The target is a Bro-N domain-containing protein from Cyanobacteriota, or possibly one domain of it. Its binding site spans a helical stretch, the loop that follows, and nearby strands.

Target sequence: MLNIVFYPANGELSYSVDVSEEIYQWLAKSEFSKIGKSVLRKMEIDGETEKLFLVKLGKDTRKKFKNFFRDVITQESDQVLTQLGDSPSKQEYQQATYRLKILQELRKCIENQDYLYLQRC

Starting minibinder, 94 residues: SLKDGIILIGDSMDSERDANQFRFIAERVSRAKTREERVAIFLEFFKDNRDLLPKAIKAAEKALKNKDLTKKEREEIKEIKSILEEVAEKIKNQ

Here is the predicted structure of the unmutated complex.
């Protein structure tokens, strides 16, 4: 399981979105992986200094991420409706909507102004 | 893990967007245990990003010109370049 992590100010409580390797690789191939300016930032984690590549979520960068998620969520919604029949089982519904739920969770984090940095690698 | 090599190759790329994208797969590559696994990860990635592959190879060549590389850093960049070249050959041959 891989993570996309969002950091608020002062290194307080971060929020991690767990993604499968499949979704992670899909994000790697997409515009998501290209947006913003990655900066090497020293963070203290469990008493140790770690160097992390973080994307600062400024206004323009956040707008680019919002546009990306709007576009891919629209496309994924069409695919989910195409995959689901009139009476899907619970398992069919959960499998068909899994990616959409992850994309919506990521979108909500991008729209949360309390998060100032994104770690994607 | 090759993670330092990937970061250094990214630093040598001309485009910030390309560097961002290339570094994105570092975590998956660092978790892989064999060359074969790493080739598979890069192959899956570069099949849909063919323009980035020659740029990554050139960035690896540029990174190797740095005289201040440690032995470990140099070995990692060389190994990644070798993997990228194998991936390029596989894509060419389908």
């Amino acid at each position: 399981m891989l993570n996309i992590v969002f950091y608020p100010a002062n290194g307080e409580l971060s929020y991690s979105v767990d993604v499968s390797e499949e979704i992670y690789q899909w994000l790697a191939k997409s515009e998501f992986s290209k947006i913003g300016k990655s900066v090497l930032r020293k963070m203290e984690i469990d008493g140790e200094t770690e160097k992390l590549f973080l994307v600062k979520l400024g206004k323009d960068t956040r707008k680019k991420f919002k546009n990306f998620f709007r576009d891919v969520i629209t496309q994924e919604s069409d695919q989910v409706l195409t995959q689901l029949g009139d009476s899907p089982s619970k398992q069919e519904y959960q499998q068909a909507t899994y990616r959409l739920k992850i994309l919506q969770e990521l979108r909500k984090c991008i729209e949360n102004q309390d998060y100032l940095y994104l770690q994607r690698c | 893990s090759l993670k330092d090599g990937i970061i250094l190759i990214g630093d040598s790329m001309d485009s910030e967007r390309d560097a961002n994208q290339f570094r994105f797969i570092a975590e998956r590559v660092s978790r892989a245990k064999t060359r074969e696994e790493r080739v598979a990860i890069f192959l899956e990635f570069f099949k849909d990003n063919r323009d980035l592959l020659p740029k990554a190879i050139k960035a690896a060549e540029k990174a190797l010109k740095n005289k201040d590389l440690t032995k470990k850093e140099r070995e990692e960049i060389k190994e990644i370049k070798s993997i990228l070249e194998e991936v390029a050959e596989k894509i060419k041959n389908q």

On the target, the helical part includes E21, Y24, A28, E31, S33 and K34, the loop runs from I35 to S38, and the strands supply L40, K51, F53 and R120. The binder meets this surface mainly through helix 2, with helices 1 and 3 alongside.

All structures and binding outcomes here are computed, not measured. Each round makes one swap in the baseline, the best design so far.

Round 1. Binder I6, in helix 1, has no steady contact with the target. True or false: I6->F changes binding very little.

Prediction: False; modelled binding improves, and the swap enters the baseline. F6 has no steady contact either. Elsewhere, binder E44 trades its contact with target Q25 for a salt bridge to target K29, among other shifts. The benefit may be indirect, perhaps through how the binder's helices settle together.

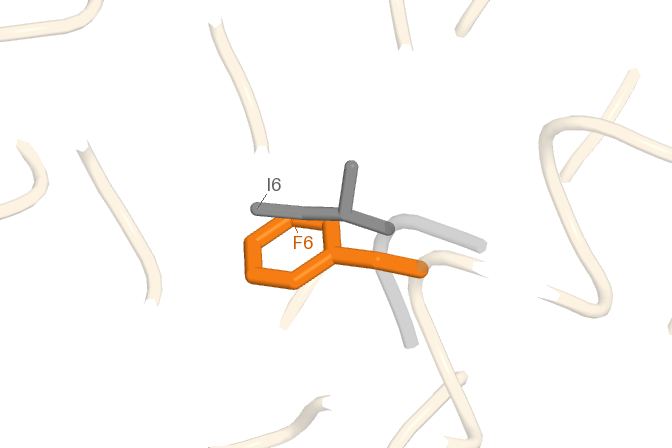
The I6->F swap, with the old side chain gray and the new one orange; target residues, blue in other close-ups, are too distant to appear. In every panel, a dashed line is a polar contact in that particular model; only those that persist from model to model count as bonds in the text.

Round 2. Binder I25, in helix 2, rests against target A28. Does I25->Y weaken binding?

Prediction: Yes, computed binding falls sharply, so I25 stays. Tyrosine still touches target A28, but binder R31 loses its hold on target M1 and L2. The larger ring may nudge helix 2 out of position.

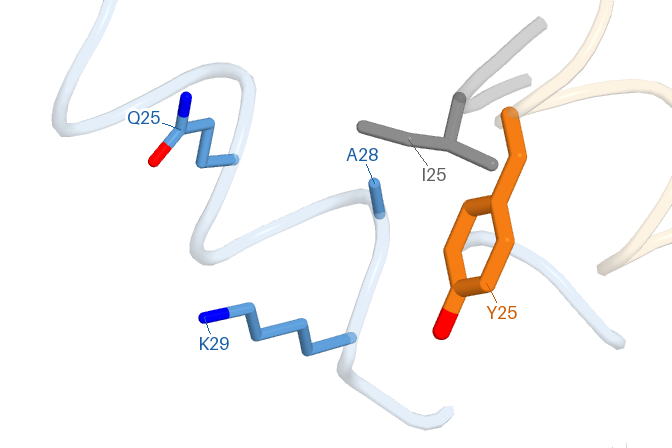
I25->Y beside target Q25, A28 and K29.

Round 3. Binder Q21, in helix 2, hydrogen-bonds to the backbone of target A28, shares a backbone-to-backbone bond with target S33, and lies against S33 and K34. What is the verdict on Q21->M: tighter, looser or the same?

Prediction: Much looser in the model, and the baseline stands. Methionine cannot be placed with confidence, so its contacts offer no explanation. Losing the hydrogen-bonding amide is a plausible cause.

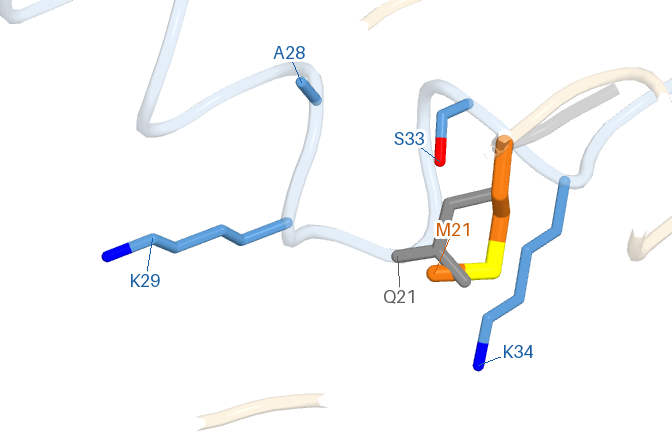
Q21->M with target A28, K29, S33 and K34.

Round 4. Binder R23, in helix 2, leans on target F53. Is R23->L worth pursuing for binding?

Prediction: Yes, it is expected to bind better and is carried forward. Leucine touches both S38 and F53 of the target, while binder K3 gains contacts with target L40, K51 and F53. A compact hydrophobic side chain probably suits the aromatic surface better than a long charged one, and may let helix 1 approach.

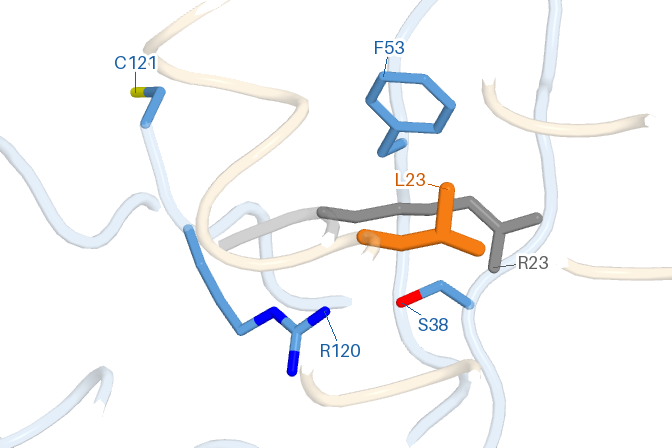
R23->L among target S38, F53, R120 and C121.

Round 5. Binder I7, in helix 1, now contacts target V39, L40 and F53. Is I7->E an improvement or a regression?

Prediction: Neither; computed binding is on par with the baseline, which is retained. Glutamate still reaches target L40 and F53 but not V39, and binder N20 loses a hydrogen bond to target S38. Isoleucine's hydrophobic bulk seems dispensable here.

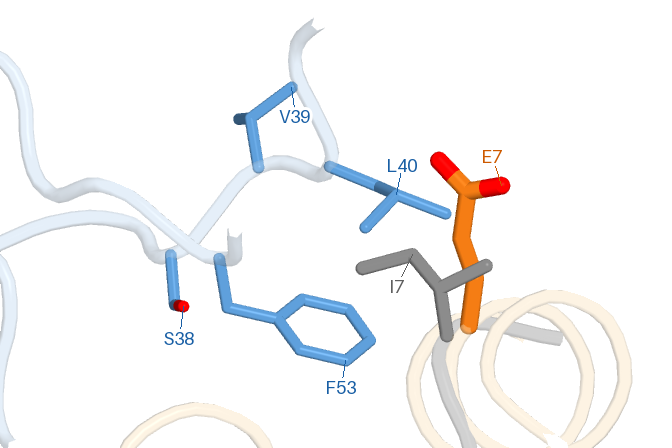
I7->E near target S38, V39, L40 and F53.

Round 6. Binder I7 therefore still sits against target V39, L40 and F53. How does I7->A alter recognition of the target?

Prediction: Modelled recognition improves, and A7 joins the baseline. Alanine keeps target L40 and F53 within reach, and binder E44 regains its contact with target Q25. A small, helix-favoring residue may fit more comfortably against the strands, even though binder N20 again loses its bond to target S38.

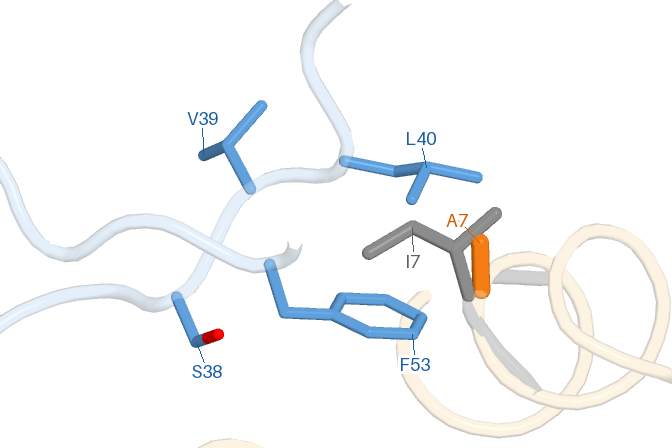
I7->A near target S38, V39, L40 and F53.

Round 7. Binder A7 touches target L40 and F53. True or false: A7->Y leaves binding much as it is.

Prediction: False; predicted binding deteriorates, so alanine remains. Tyrosine adds target V39 to those contacts, while binder N20 regains its bond to target S38 and loses one to the backbone of target K34. The ring probably takes up room needed for a close fit, so touching more residues need not help.

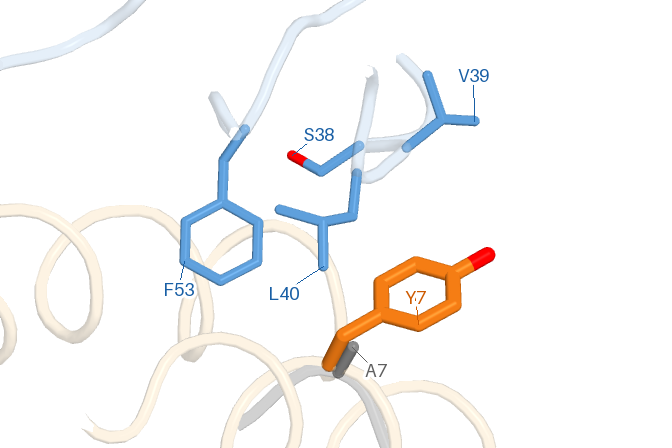
A7->Y near target S38, V39, L40 and F53.

Round 8. Binder R17, in helix 2, forms a salt bridge with target E31 and lies against the like-charged target K34. Does R17->E weaken binding?

Prediction: Yes, in the model it does, and R17 is kept. Glutamate still touches target K34, but the salt bridge is gone. Pairing with target E31 apparently matters more than relieving repulsion from the lysine.

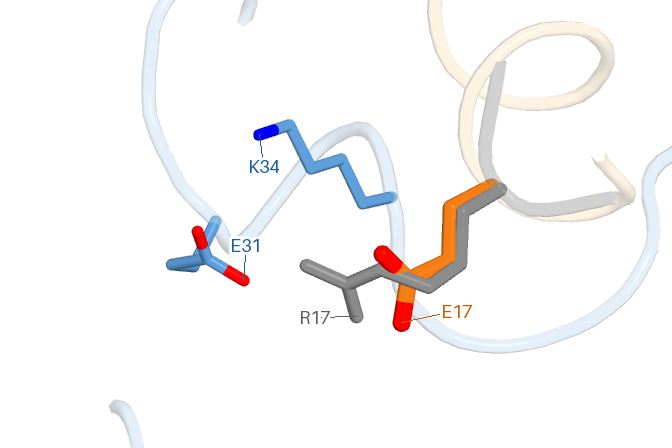
R17->E with target E31 and K34.

Round 9. Binder N20, in helix 2, hydrogen-bonds to the target backbone at S33, K34, I35, G36 and S38, and also to target R120. Is binding tighter, looser or the same with N20->Q?

Prediction: Far looser by computation, so N20 stays. Glutamine lies along target K34 and G36 to S38, but of those bonds keeps only the one to S38. One extra methylene probably carries the amide past the spot where its partners converge.

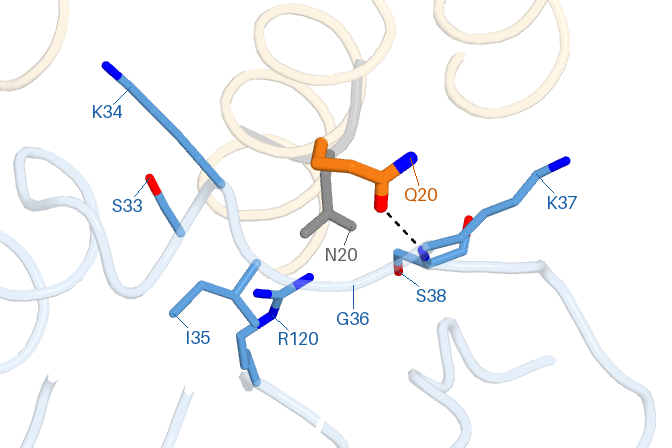
N20->Q beside target S33 through S38 and R120.

Round 10. Binder R28, in helix 2, rests on target L2 and Y24 and forms a salt bridge with target E21. Is R28->P worth pursuing?

Prediction: No, it is expected to bind much worse and is dropped. Proline retains only the contact with target Y24, and binder N20 loses several hydrogen bonds. Besides removing the charge, proline lacks a backbone NH and likely distorts the helix.

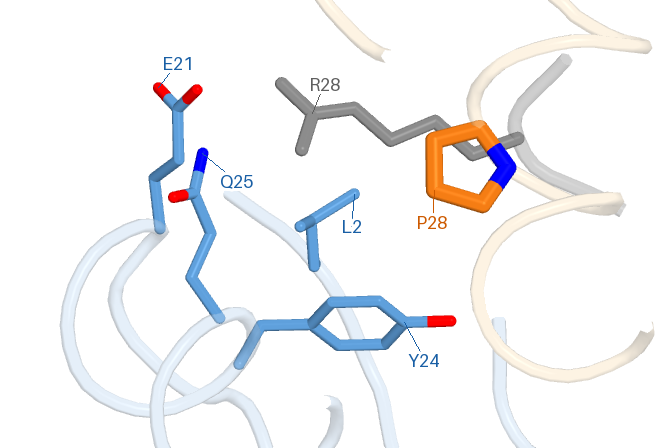
R28->P with target L2, E21, Y24 and Q25.

Round 11. Binder R28 again starts out against target L2 and Y24, paired with target E21. Is R28->K an improvement or a regression?

Prediction: A regression in computed binding, so arginine remains. Lysine keeps the same partners, salt bridge included, and these local contacts do not explain the drop. Binder N20 does lose bonds to target S33 and R120, which may reflect a small shift of the helix.

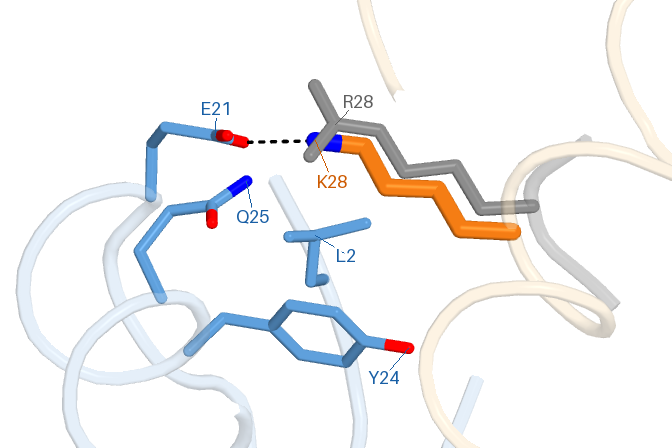
R28->K with target L2, E21, Y24 and Q25.

Round 12. Binder F24, in helix 2, nestles among target Y24, L27, A28, F32, S33 and R120. What does F24->I do to recognition?

Prediction: Modelled recognition worsens, and F24 is retained. Isoleucine gains a backbone hydrogen bond to target Y24 but no longer reaches target L27 or F32, and binder N20 loses some bonds. The shorter, branched side chain probably underfills a pocket suited to a flat ring.

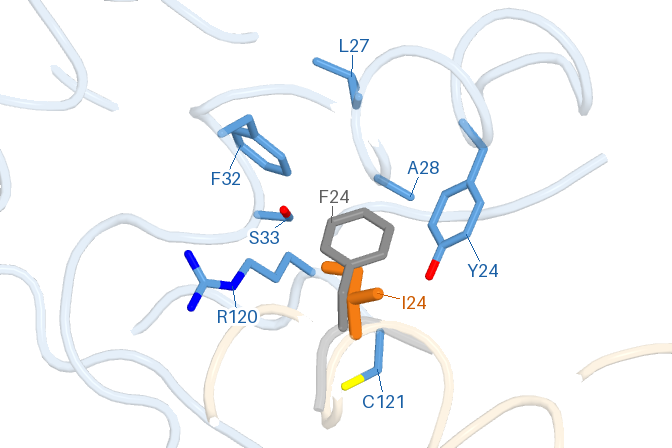
F24->I among target Y24, L27, A28, F32, S33 and R120.

Round 13. Binder R31, in helix 2, touches target C121 and hydrogen-bonds to its backbone. True or false: R31->E makes little difference to binding.

Prediction: False; binding is computed to deteriorate, and the baseline holds. Glutamate finds no lasting partner on the target. Unlike arginine, its side chain cannot donate a hydrogen bond to a backbone oxygen, which may account for the loss.

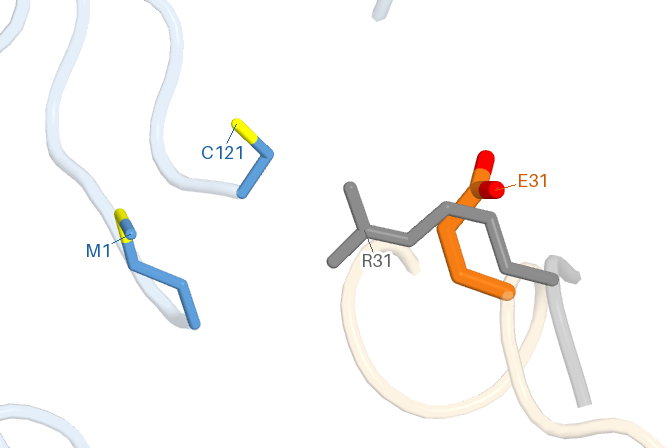
R31->E near target M1 and C121.

Round 14. Binder L23 sits against target S38 and F53. Does L23->F weaken binding?

Prediction: Yes, by a large predicted margin, so leucine stays. Phenylalanine touches the same residues, but binder K3 leaves target F53 and binder N20 loses its bonds to the backbone of target S33 and I35. The rigid ring may wedge the surfaces apart.

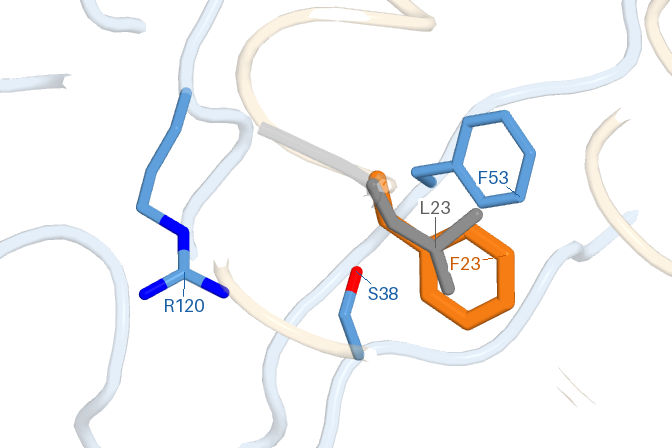
L23->F with target S38, F53 and R120.

Round 15. Binder K3, in helix 1, lies along target L40, K51 and F53 and hydrogen-bonds to the K51 backbone. What is the verdict on K3->W: tighter, looser or the same?

Prediction: Looser in the model, and the swap is set aside. Tryptophan keeps those neighbors and adds target L52, but the hydrogen bond disappears. The added surface apparently does not make up for it.

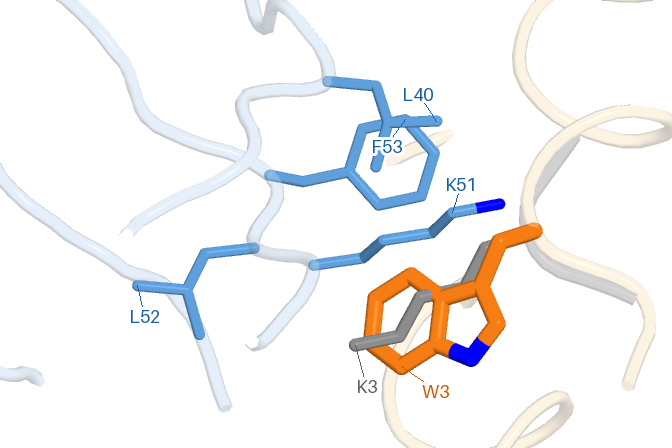
K3->W beside target L40, K51, L52 and F53.

Round 16. Binder K3 still touches target L40, K51 and F53 and bonds to the K51 backbone. Is K3->A worth pursuing for binding?

Prediction: No, it is expected to bind worse, and K3 remains. Alanine touches target L40 and F53 but loses K51 altogether. With both a large and a small replacement falling short, lysine's reach and hydrogen bond look like the useful features.

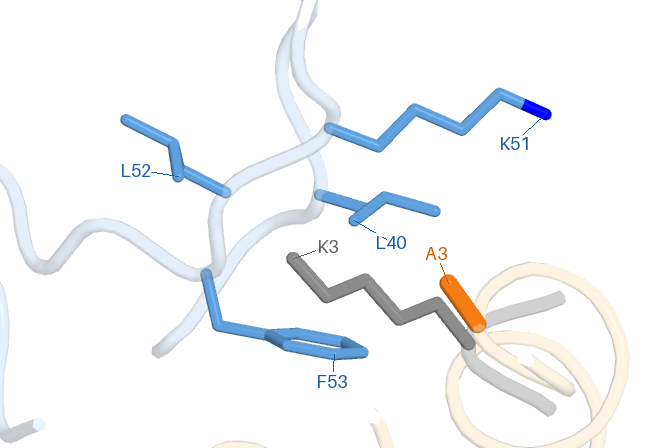
K3->A beside target L40, K51, L52 and F53.

Round 17. Binder Q21 now hydrogen-bonds to target S33 and the backbone of target A28, while resting against target S33 and K34. Is Q21->S an improvement or a regression?

Prediction: A regression in modelled binding, so glutamine is kept. Serine preserves the bonds to target S33 but loses the packing and the bond to target A28. It is probably too short to bridge the two.

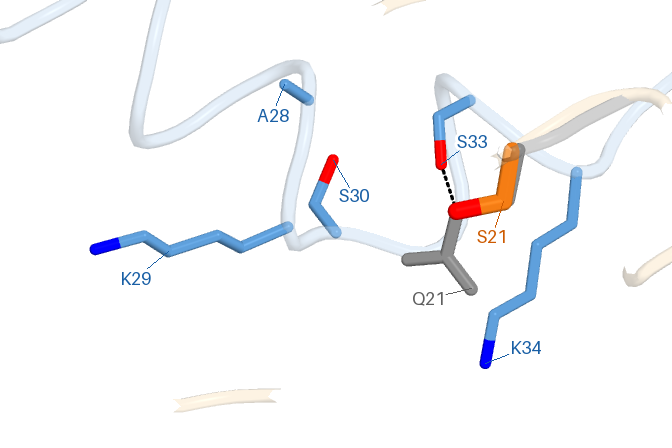
Q21->S with target A28, S33 and K34.

Round 18. Binder L23 has target S38 and F53 as its partners. How does L23->Y alter recognition?

Prediction: Computed recognition worsens greatly, and the baseline is unchanged. Tyrosine keeps both partners, but binder K3 and N20 suffer the same losses as with phenylalanine. The shared pattern points to aromatic bulk, more than the hydroxyl, as the likely problem.

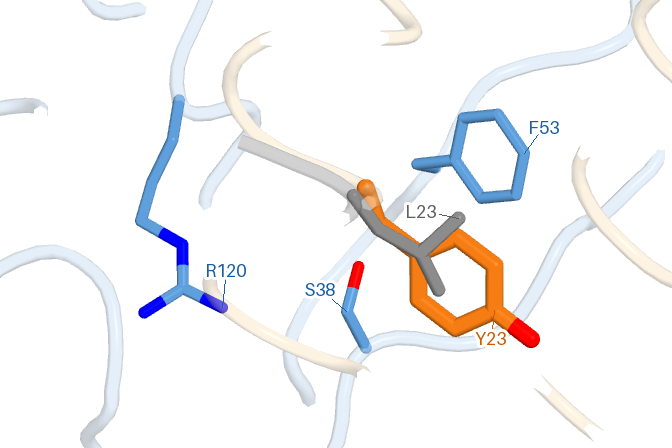
L23->Y with target S38, F53 and R120.

Round 19. Binder Q21 links target A28 and S33 through hydrogen bonds and touches target K34. True or false: Q21->L changes binding very little.

Prediction: False; predicted binding deteriorates steeply, and Q21 stays. Leucine touches only target K34. Binder F6 and A7 also lose target F53, and binder N20 loses its bond to target S33. Since methionine and leucine both cost more than serine, this position appears to need a polar side chain, ideally with glutamine's reach.

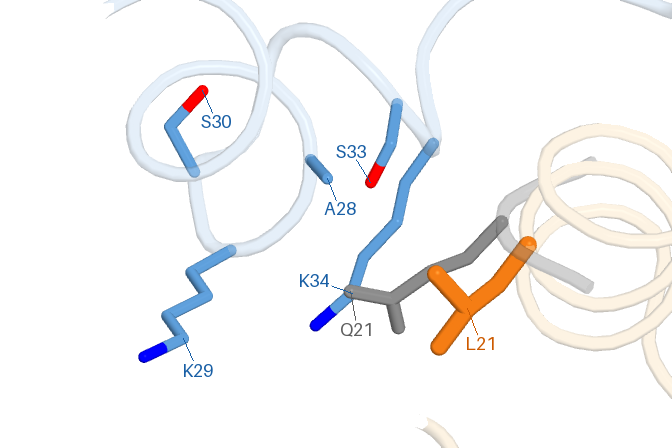
Q21->L with target A28, S33 and K34.

The best design overall carries I6->F, R23->L and I7->A. It is predicted to bind far better than the start, and its interface is modelled with confidence.

Final sequence: SLKDGFALIGDSMDSERDANQFLFIAERVSRAKTREERVAIFLEFFKDNRDLLPKAIKAAEKALKNKDLTKKEREEIKEIKSILEEVAEKIKNQ

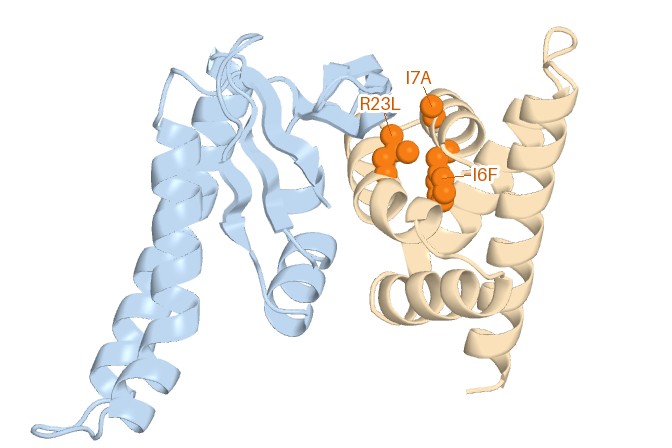
The final complex, with the target pale blue, the binder pale orange, and the side chains changed by I6->F, I7->A and R23->L as orange spheres.

The predictions favor a binder whose helix 2 carries the interface through N20, Q21 and F24. Position 20 suits a short amide that bonds to the target backbone around S33 to S38, position 21 a longer amide bridging target A28 and S33, and position 24 an aromatic ring reaching target L27 and F32. Around this core, they favor arginine at binder positions 17, 28 and 31, facing target E31, E21 and C121 respectively.

Near target L40 and F53, the predictions favor a compact fit, with leucine at binder position 23, alanine at 7, and a lysine at 3 that reaches the backbone of target K51. Phenylalanine is preferred at binder position 6 and touches target F53 in the final model, though its benefit may be indirect.

In the binder, they argue against aromatic bulk at 3, 7, 23 and 25, hydrophobic replacements at 21, charge reversal at 17 and 31, and proline at 28. Even the conservative swaps N20->Q and R28->K reduce predicted binding, so side-chain length and shape appear to matter here along with chemical class.